Client: The target is an AraC family ligand binding domain-containing protein from Mucispirillum.

Target sequence: MVLKFDLINPMEMDAPRDGKGKAFSFPYDILKGLDGKIKAFNHMRLEENSAIGYHQHIDDLEIYVITEGHGIYNDNGKEVEVTKNDVMLCNKGEHHGLASKNGKLDFIAVIIG

Starting antibody Fv: VH: EVQLQESGPSLVKPSQTLSLTCSVTGDYVSSSDSSWIRKFPGNKLEYMGYIDFYGYKQYHPSLKSRISITRDTSKNQHYLQLSSVTTEDTATYYCANDDGAYWGEGTLVTVSA VL: DIVLTQSPATLSVTPGDSVSLSCRASQSVIYYLHWYQQKSHESPRLLIKYAFILASGIPSRFSGSGSGTDFTLSINSVETEDFGMYFCQQSRNPPSTFGGGTKLEIK

Here is the predicted structure of the unmutated complex.
């Protein structure tokens, strides 16, 4: 099975997770619940000057994979610059956030738990 | 085990605001999609709207001026408010999580003078 | 809004019969079509998601097929516990909508 990006209805969001600016979610909805393990599998886009707010994962974990652009990742309170091909893990009980830097930021977000 | 339970009034007067609470155990509203559905007399189901784990909201267009779906992640609850009710709003109200994977027991709300 | 038309409105069967329930969409929903069962005095129960994926805990006698605008729920060898209402739902285009339902009753 091939899931075509162009068939995904985007979801426009203001200030996701009490962040700032504007974001788009492109969910691969059929993957939700895959093998009882995948809670979400989304392509994400942060517009310029936008952020997913700092938040905690309690009984799940989240992985980001940057596909295009530059960002500032908040890793449990420590800010780290990220760019294409960088992978971020927020493990169970940890906190994270992600902001775009100097333009749009595209990434894959996967929640497992 | 994931469990959902609706609570709120069973009788509401016309022009008042209907307020319902969905209490969730065995899962977290911060990591799930939360929705409200109602069933009218005559077995007609209506998807009223949802709030996703990013905080994105979507409402049925016919309800958009009167509906609010919110959540409190610290209490692990989500809420329905429907203002300016009429007898046409008499229905059984269900909360549901994760695209209908989990449903509450439903609560009958009668709108009557 | 996408209108979902379910047929037949009522289906009377003997336990052991195999049946098919139809759901037709007013425009393509691709595979964003889900099936629910609702027995008397119970909440809806998800049976099939995304046209053909069996939901967790659902017996294998239930199956779904179709894509685009024409969808079928099949029940192989109906059991007495299967009678009740069956609803289809689309989640392709907001607002999400339900069909009018098919009542499956024991003859």
């Amino acid at each position: 099975m091939v899931l075509k990006f162009d068939l995904i209805n985007p979801m426009e969001m203001d200030a996701p997770r009490d962040g700032k600016g504007k974001a788009f979610s492109f969910p691969y909805d059929i993957l939700k619940g895959l093998d009882g393990k995948i809670k979400a599998f989304n392509h994400m886009r942060l517009e310029e000057n936008s952020a997913i707010g700092y938040h905690q994962h309690i009984d799940d974990l989240e992985i980001y994979v940057i596909t295009e652009g530059h960002g500032i990742y908040n890793d449990n309170g420590k800010e780290v610059e990220v760019t294409k091909n960088d992978v971020m893990l927020c493990n169970k009980g940890e906190h994270h956030g992600l902001a775009s830097k100097n333009g749009k930021l595209d990434f894959i977000a996967v929640i497992i738990g | 085990e994931v469990q959902l339970q609706e609570s709120g009034p069973s009788l509401v007067k016309p022009s008042q605001t209907l307020s319902l609470t969905c209490s969730v155990t065995g899962d977290y509203v911060s990591s799930s999609d939360s929705s409200w559905i109602r069933k009218f007399p005559g077995n007609k189901l209506e998807y009223m709207g949802y709030i996703d784990f990013y905080g994105y909201k979507q409402y049925h267009p016919s309800l958009k001026s009167r509906i609010s779906i919110t959540r409190d992640t610290s209490k692990n609850q989500h809420y329905l408010q429907l203002s300016s009710v009429t007898t046409e709003d008499t229905a059984t109200y269900y909360c549901a999580n994760d695209d209908g994977a989990y449903w509450g027991e439903g609560t009958l709300v009668t709108v009557s003078a | 809004d996408i209108v979902l038309t379910q047929s037949p409105a009522t289906l009377s069967v003997t336990p052991g019969d195999s049946v098919s329930l139809s759901c037709r969409a007013s425009q393509s929903v691709i595979y964003y079509l889900h099936w629910y069962q609702q027995k008397s005095h119970e909440s809806p129960r998800l049976l099939i998601k995304y046209a053909f994926i069996l939901a967790s805990g659902i017996p294998s006698r239930f199956s779904g097929s179709g894509s685009g605008t024409d969808f079928t729920l099949s029940i192989n060898s109906v059991e007495t516990e299967d009678f009740g209402m069956y609803f289809c739902q689309q989640s392709r285009n907001p607002p999400s909508t339900f069909g009018g339902g098919t009542k499956l009753e024991i003859k």

Consultant: Every structure and outcome here is computed, and none is measured.

Client: Numbering each chain sequentially, with H: for heavy and L: for light, is H:Y28H+H:Y50E+H:Y56I+L:Y31I a gain-of-binding variant?

Consultant: No, it is predicted to lose binding against the start. H:Tyr28 originally rests on target Ile58 and Asp59, H:Tyr50 grazes target Met11, H:Tyr56 covers target Met11 to Met13, and L:Tyr31 meets target Ile30. Without these rings the complex cannot be placed reliably, and no single edit can be blamed.

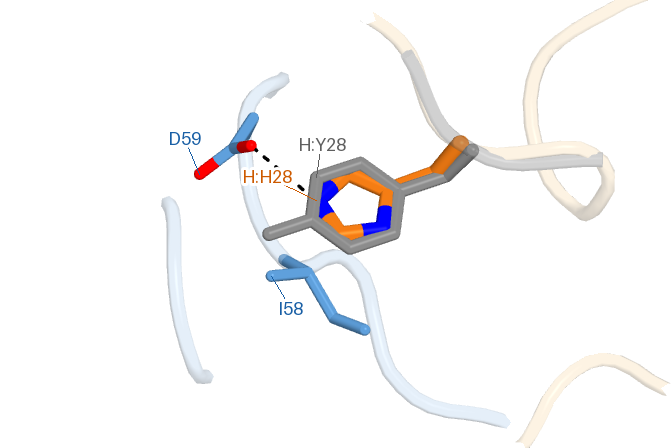
H:Y28H near target Ile58 and Asp59, with the old side chain gray, the new one orange and target residues blue. Dashes in these pictures mark polar contacts in a single prediction; the discussion ignores those that don't recur across predictions.

Client: Does L:Y50V reduce affinity?

Consultant: Yes, predicted affinity falls sharply. L:Tyr50 lies against target Asp29 and Ile30 and hydrogen-bonds to the Asp29 backbone. The valine model is uncertain, but a short side chain probably cannot replace that broad contact.

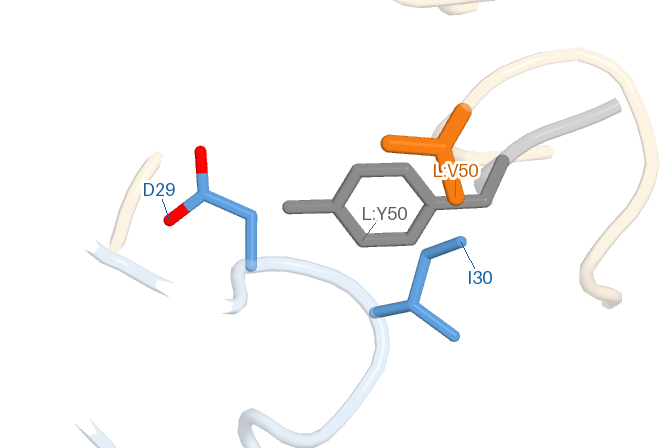
L:Y50V with target Asp29 and Ile30.

Client: Does H:Y28S+H:S32Y+L:Y32K+L:R92Q make it bind better?

Consultant: No, it is expected to bind far worse. The edits replace H:Tyr28, the L:Tyr32 ring against target Asp29, and L:Arg92, which hydrogen-bonds to target Leu7 and Asn9. H:Ser32 has no stable contact to lose. The new arrangement is too uncertain to interpret.

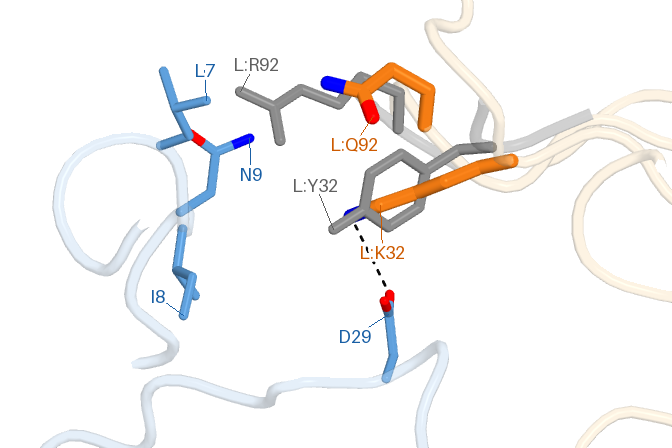
L:R92Q and L:Y32K with target Leu7, Asn9 and Asp29.

Client: What's the verdict on H:D52N+H:Y54E+L:Y32N+L:P94S?

Consultant: Neutral, with predicted binding about unchanged. H:Glu54 keeps the tyrosine's contact with target Met13 and backbone bond to target Arg17, but loses target Pro16 and Met44. L:Asn32 hydrogen-bonds to target Asp29, H:Asn52 still skims target Met11, and L:Ser94 stays clear. Gains and losses may cancel.

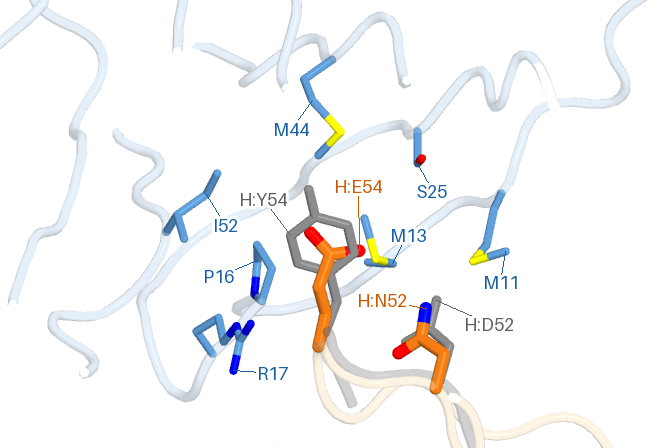
H:Y54E and H:D52N with target Met11, Met13, Pro16, Arg17 and Met44.

Client: Should H:Y28V+H:F53Y+H:Y56N+L:Y50H be avoided?

Consultant: Yes, modelled binding drops. H:Val28 loses target Ile58, and H:Tyr53 trades target Ala40 for a hydrogen bond to target His57. H:Asn56 bonds to the target Glu12 backbone but leaves Met11, while L:His50 loses the bond to target Asp29. The new polar contacts apparently fail to repay the losses.

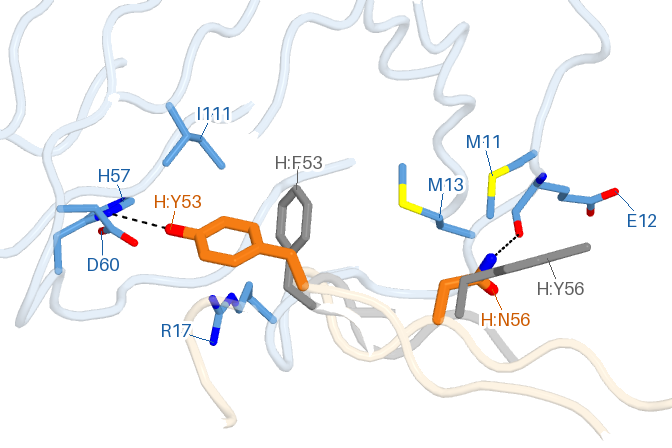
H:F53Y and H:Y56N with target Met11 to Met13, His57 and Ile111.

Client: Give me a call on H:D33F: keep, cut or indifferent?

Consultant: Cut, as predicted binding worsens. H:Asp33 forms a salt bridge with target Lys32. The uncharged phenylalanine finds no lasting contact, so losing that pairing is the likely cost.

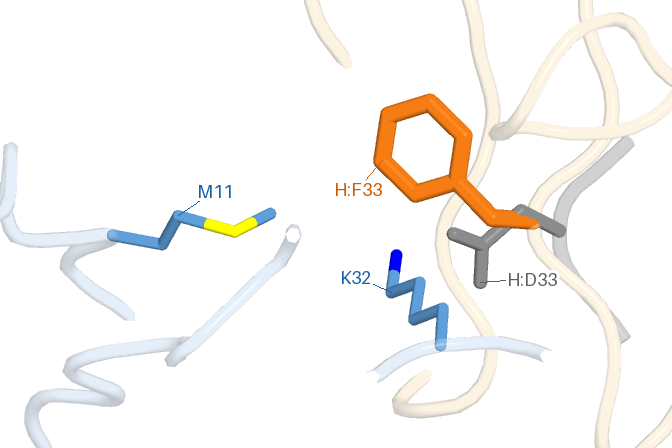
H:D33F with target Met11 and Lys32.

Client: Does H:D52N alone count as a gain of binding?

Consultant: Yes, it gains in the prediction and becomes the running best. H:Asp52 only brushes target Met11, whereas asparagine brushes Met13 too, and H:Phe53 now leans on target Arg17. A neutral amide may suit these nonpolar methionines better than a charge.

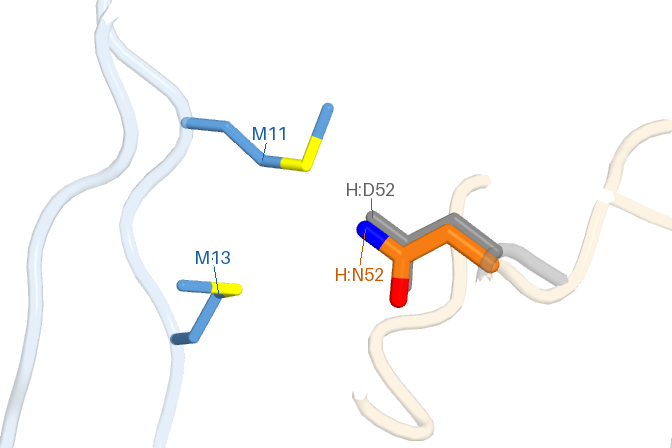
H:D52N with target Met11 and Met13.

Client: Does H:Y50D lower affinity?

Consultant: Yes, computed affinity decreases greatly. The light touch on target Met11 goes, as do the contacts of H:Ser30 and H:Phe53 with target Arg17 and H:Tyr54 with target Pro16, although H:Ser31 gains a bond to target Asp59. The ring may support the surrounding loops.

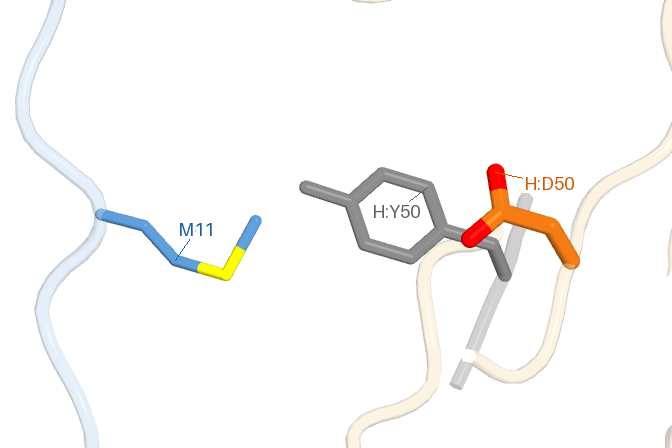
H:Y50D with target Met11.

Client: Quick question: does L:I30Y+L:K49R+L:F52L+L:R92Y improve binding?

Consultant: No, it binds worse in the model. L:Tyr30 keeps contact with target Leu7, and L:Arg49 adds a bond to the target Ile30 backbone. However, L:Leu52 loses target Met1 and Ile30, and L:Tyr92 loses the bond to the target Leu7 backbone. Either loss could matter.

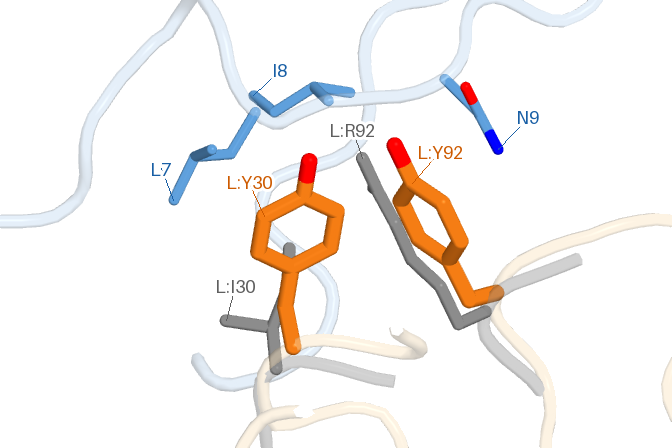
L:R92Y and L:I30Y with target Leu7, Ile8 and Asn9.

Client: And the verdict on H:Y56D?

Consultant: Unfavourable, with weaker predicted binding. Aspartate keeps target Met13 and bonds to the target Asp14 backbone, but gives up target Met11 and Glu12. H:Phe53 also stops leaning on target Arg17. In this setting, the bond seems not to cover the lost surface.

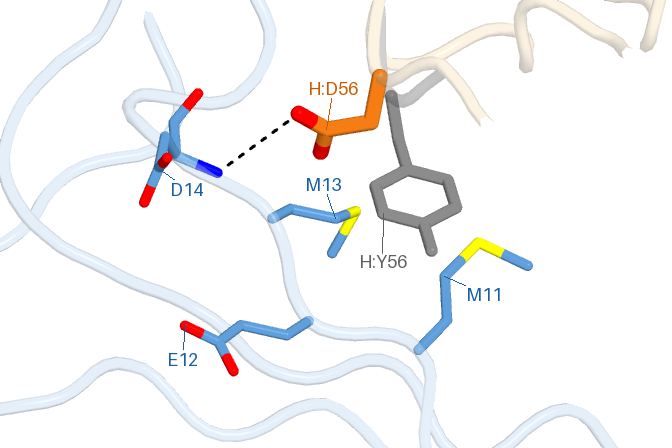
H:Y56D with target Met11 to Asp14.

Client: Should I avoid H:Y28S+H:S32Y+H:K57I+L:Y32K?

Consultant: Yes, binding is expected to drop. L:Lys32 forms a salt bridge with target Asp29, and H:Asp98 gains one with target Lys32. But H:Ser28 loses target Ile58 and Asp59, H:Tyr54 leaves target Pro16, and neither H:Tyr32 nor H:Ile57 engages. Added salt bridges do not guarantee improvement.

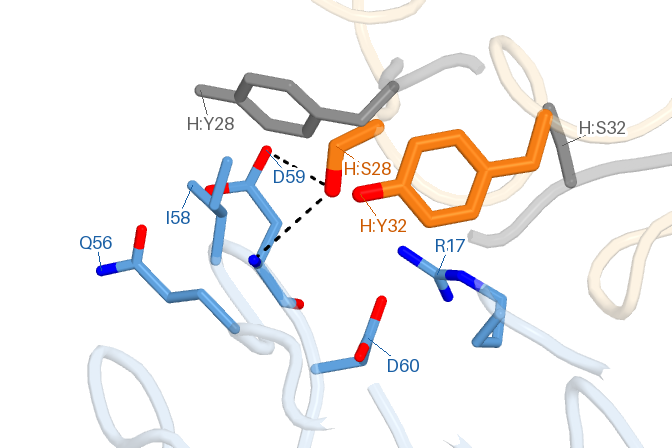
H:Y28S and H:S32Y with target Arg17 and Gln56 to Asp60.

Client: Keep, cut or indifferent on L:Y50K?

Consultant: Cut, since modelled binding worsens. Lysine only skims target Asp29 and Lys32, losing the tyrosine's hydrogen bond and its hold on target Ile30. L:Phe52 loses its contacts too. As with valine, the missing ring is a plausible cause.

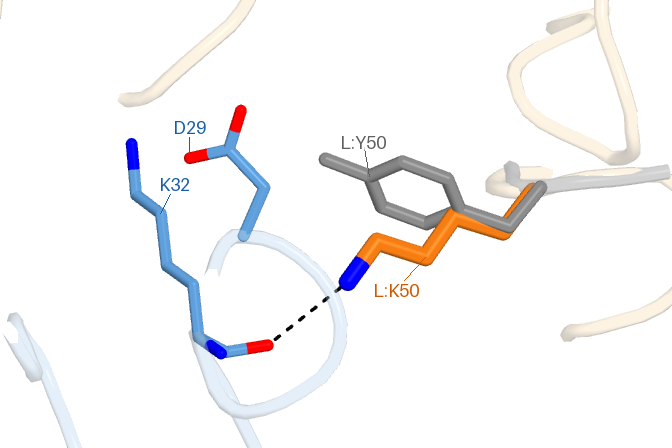
L:Y50K with target Asp29 and Lys32, the old binder overlaid on the new pose.

Client: Is H:Y50F a gain-of-binding variant?

Consultant: Yes, it is predicted to gain, and joins H:D52N in the running best. Both rings just graze target Met11, so contacts don't explain it. Given the aspartate result, this position may prefer a nonpolar ring.

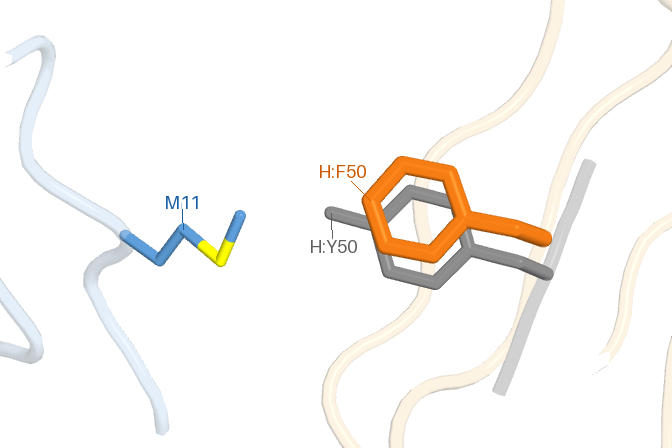
H:Y50F with target Met11.

Client: Does H:D33Y+H:F50Y+H:F53E+L:R92T reduce affinity?

Consultant: Yes, predicted affinity falls steeply. H:Tyr33 touches target Met11 and Lys32 but forfeits the salt bridge. H:Glu53 exchanges nonpolar contact with target Ala40 and Ile111 for hydrogen bonds to target Arg17 and Asn42. L:Thr92 loses its hydrogen bonds, and H:F50Y undoes the previous gain. Their shares cannot be separated.

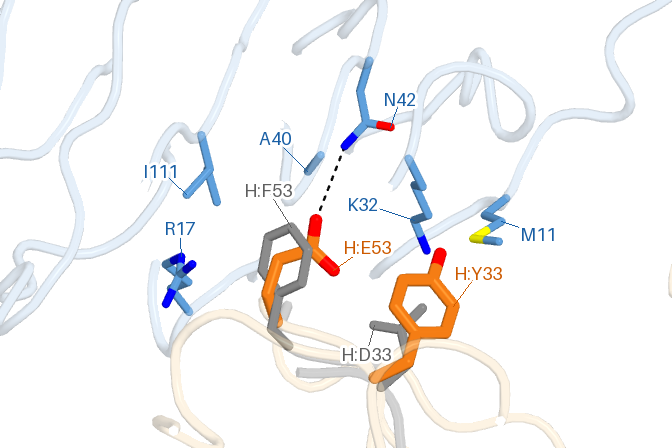
H:F53E and H:D33Y with target Met11, Arg17, Lys32, Ala40, Asn42 and Ile111.

Client: Does H:V29I make it bind better?

Consultant: Yes, computed binding goes up, and the edit enters the running best. Neither side chain steadily touches the target, but H:Phe50 now settles against target Met11. The effect is probably indirect, perhaps through better filling beneath the loop.

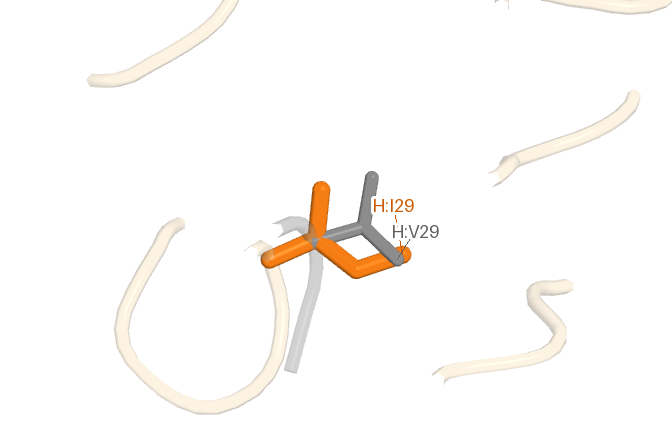
H:V29I, with no target residue close enough to draw.

Client: What's the verdict on H:D27K+H:F53L+H:Y56D+L:I30L?

Consultant: Favourable: predicted binding improves, and all are kept. H:Lys27 gives up a salt bridge with target Lys39 but removes a like charge near target Asp59. H:Leu53 loses target Ala40, keeps Ile111 and bonds through its backbone to Arg17. H:Asp56 again meets target Met13 and Asp14, while L:Leu30 drifts off target Leu7. Elsewhere, H:Asn52 closes on target Met11 and H:Tyr54 bonds to target Asn42. H:Y56D scores worse alone on an earlier design, so it either depends on context or is carried by its companions.

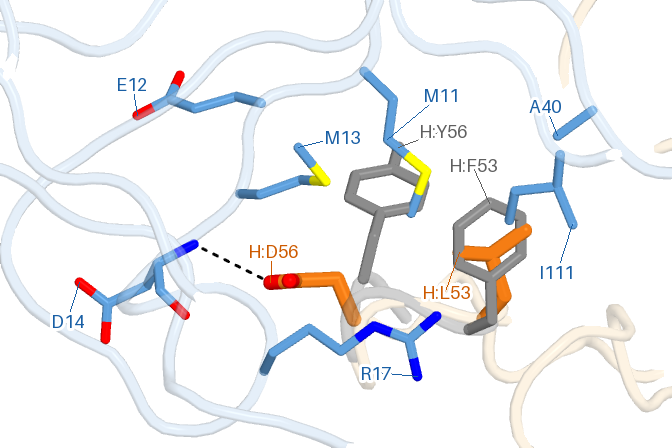
H:Y56D and H:F53L with target Met11 to Asp14, Arg17, Ala40 and Ile111.

Client: Which design is best overall?

Consultant: This last one, H:D27K+H:V29I+H:Y50F+H:D52N+H:F53L+H:Y56D+L:I30L. It is predicted to bind far better than the start, with a confidently modelled interface.

Final sequence: VH: EVQLQESGPSLVKPSQTLSLTCSVTGKYISSSDSSWIRKFPGNKLEYMGFINLYGDKQYHPSLKSRISITRDTSKNQHYLQLSSVTTEDTATYYCANDDGAYWGEGTLVTVSA VL: DIVLTQSPATLSVTPGDSVSLSCRASQSVLYYLHWYQQKSHESPRLLIKYAFILASGIPSRFSGSGSGTDFTLSINSVETEDFGMYFCQQSRNPPSTFGGGTKLEIK

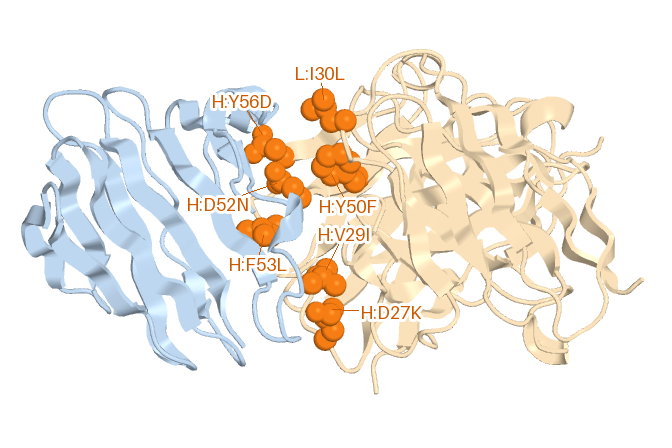
The final complex, with the target pale blue, the binder pale orange and side chains that differ from the start as orange spheres.

Client: So what does this target want?

Consultant: The predictions favour uncharged side chains around target Met11, namely H:Phe50 and H:Asn52, with H:Ile29 helping indirectly. They also favour an acid at H:33 facing target Lys32, which H:Asp99 pairs with too, and tyrosine at L:50 against target Asp29 and Ile30.

With less direct evidence, they support H:Tyr28 on target Ile58 and Asp59, a nonpolar H:53 on target Ile111, and L:Arg92 bonding to target Leu7 and Asn9. H:Tyr54 spans target Met13, Pro16 and Met44, though glutamate is tolerated in one combination. Backbone bonds from H:30, H:53 and H:54 hold target Arg17.

The predictions argue against an acid at H:50, losing the charge at H:33, replacing the L:50 ring, and assuming that a new polar bond repays lost nonpolar contact.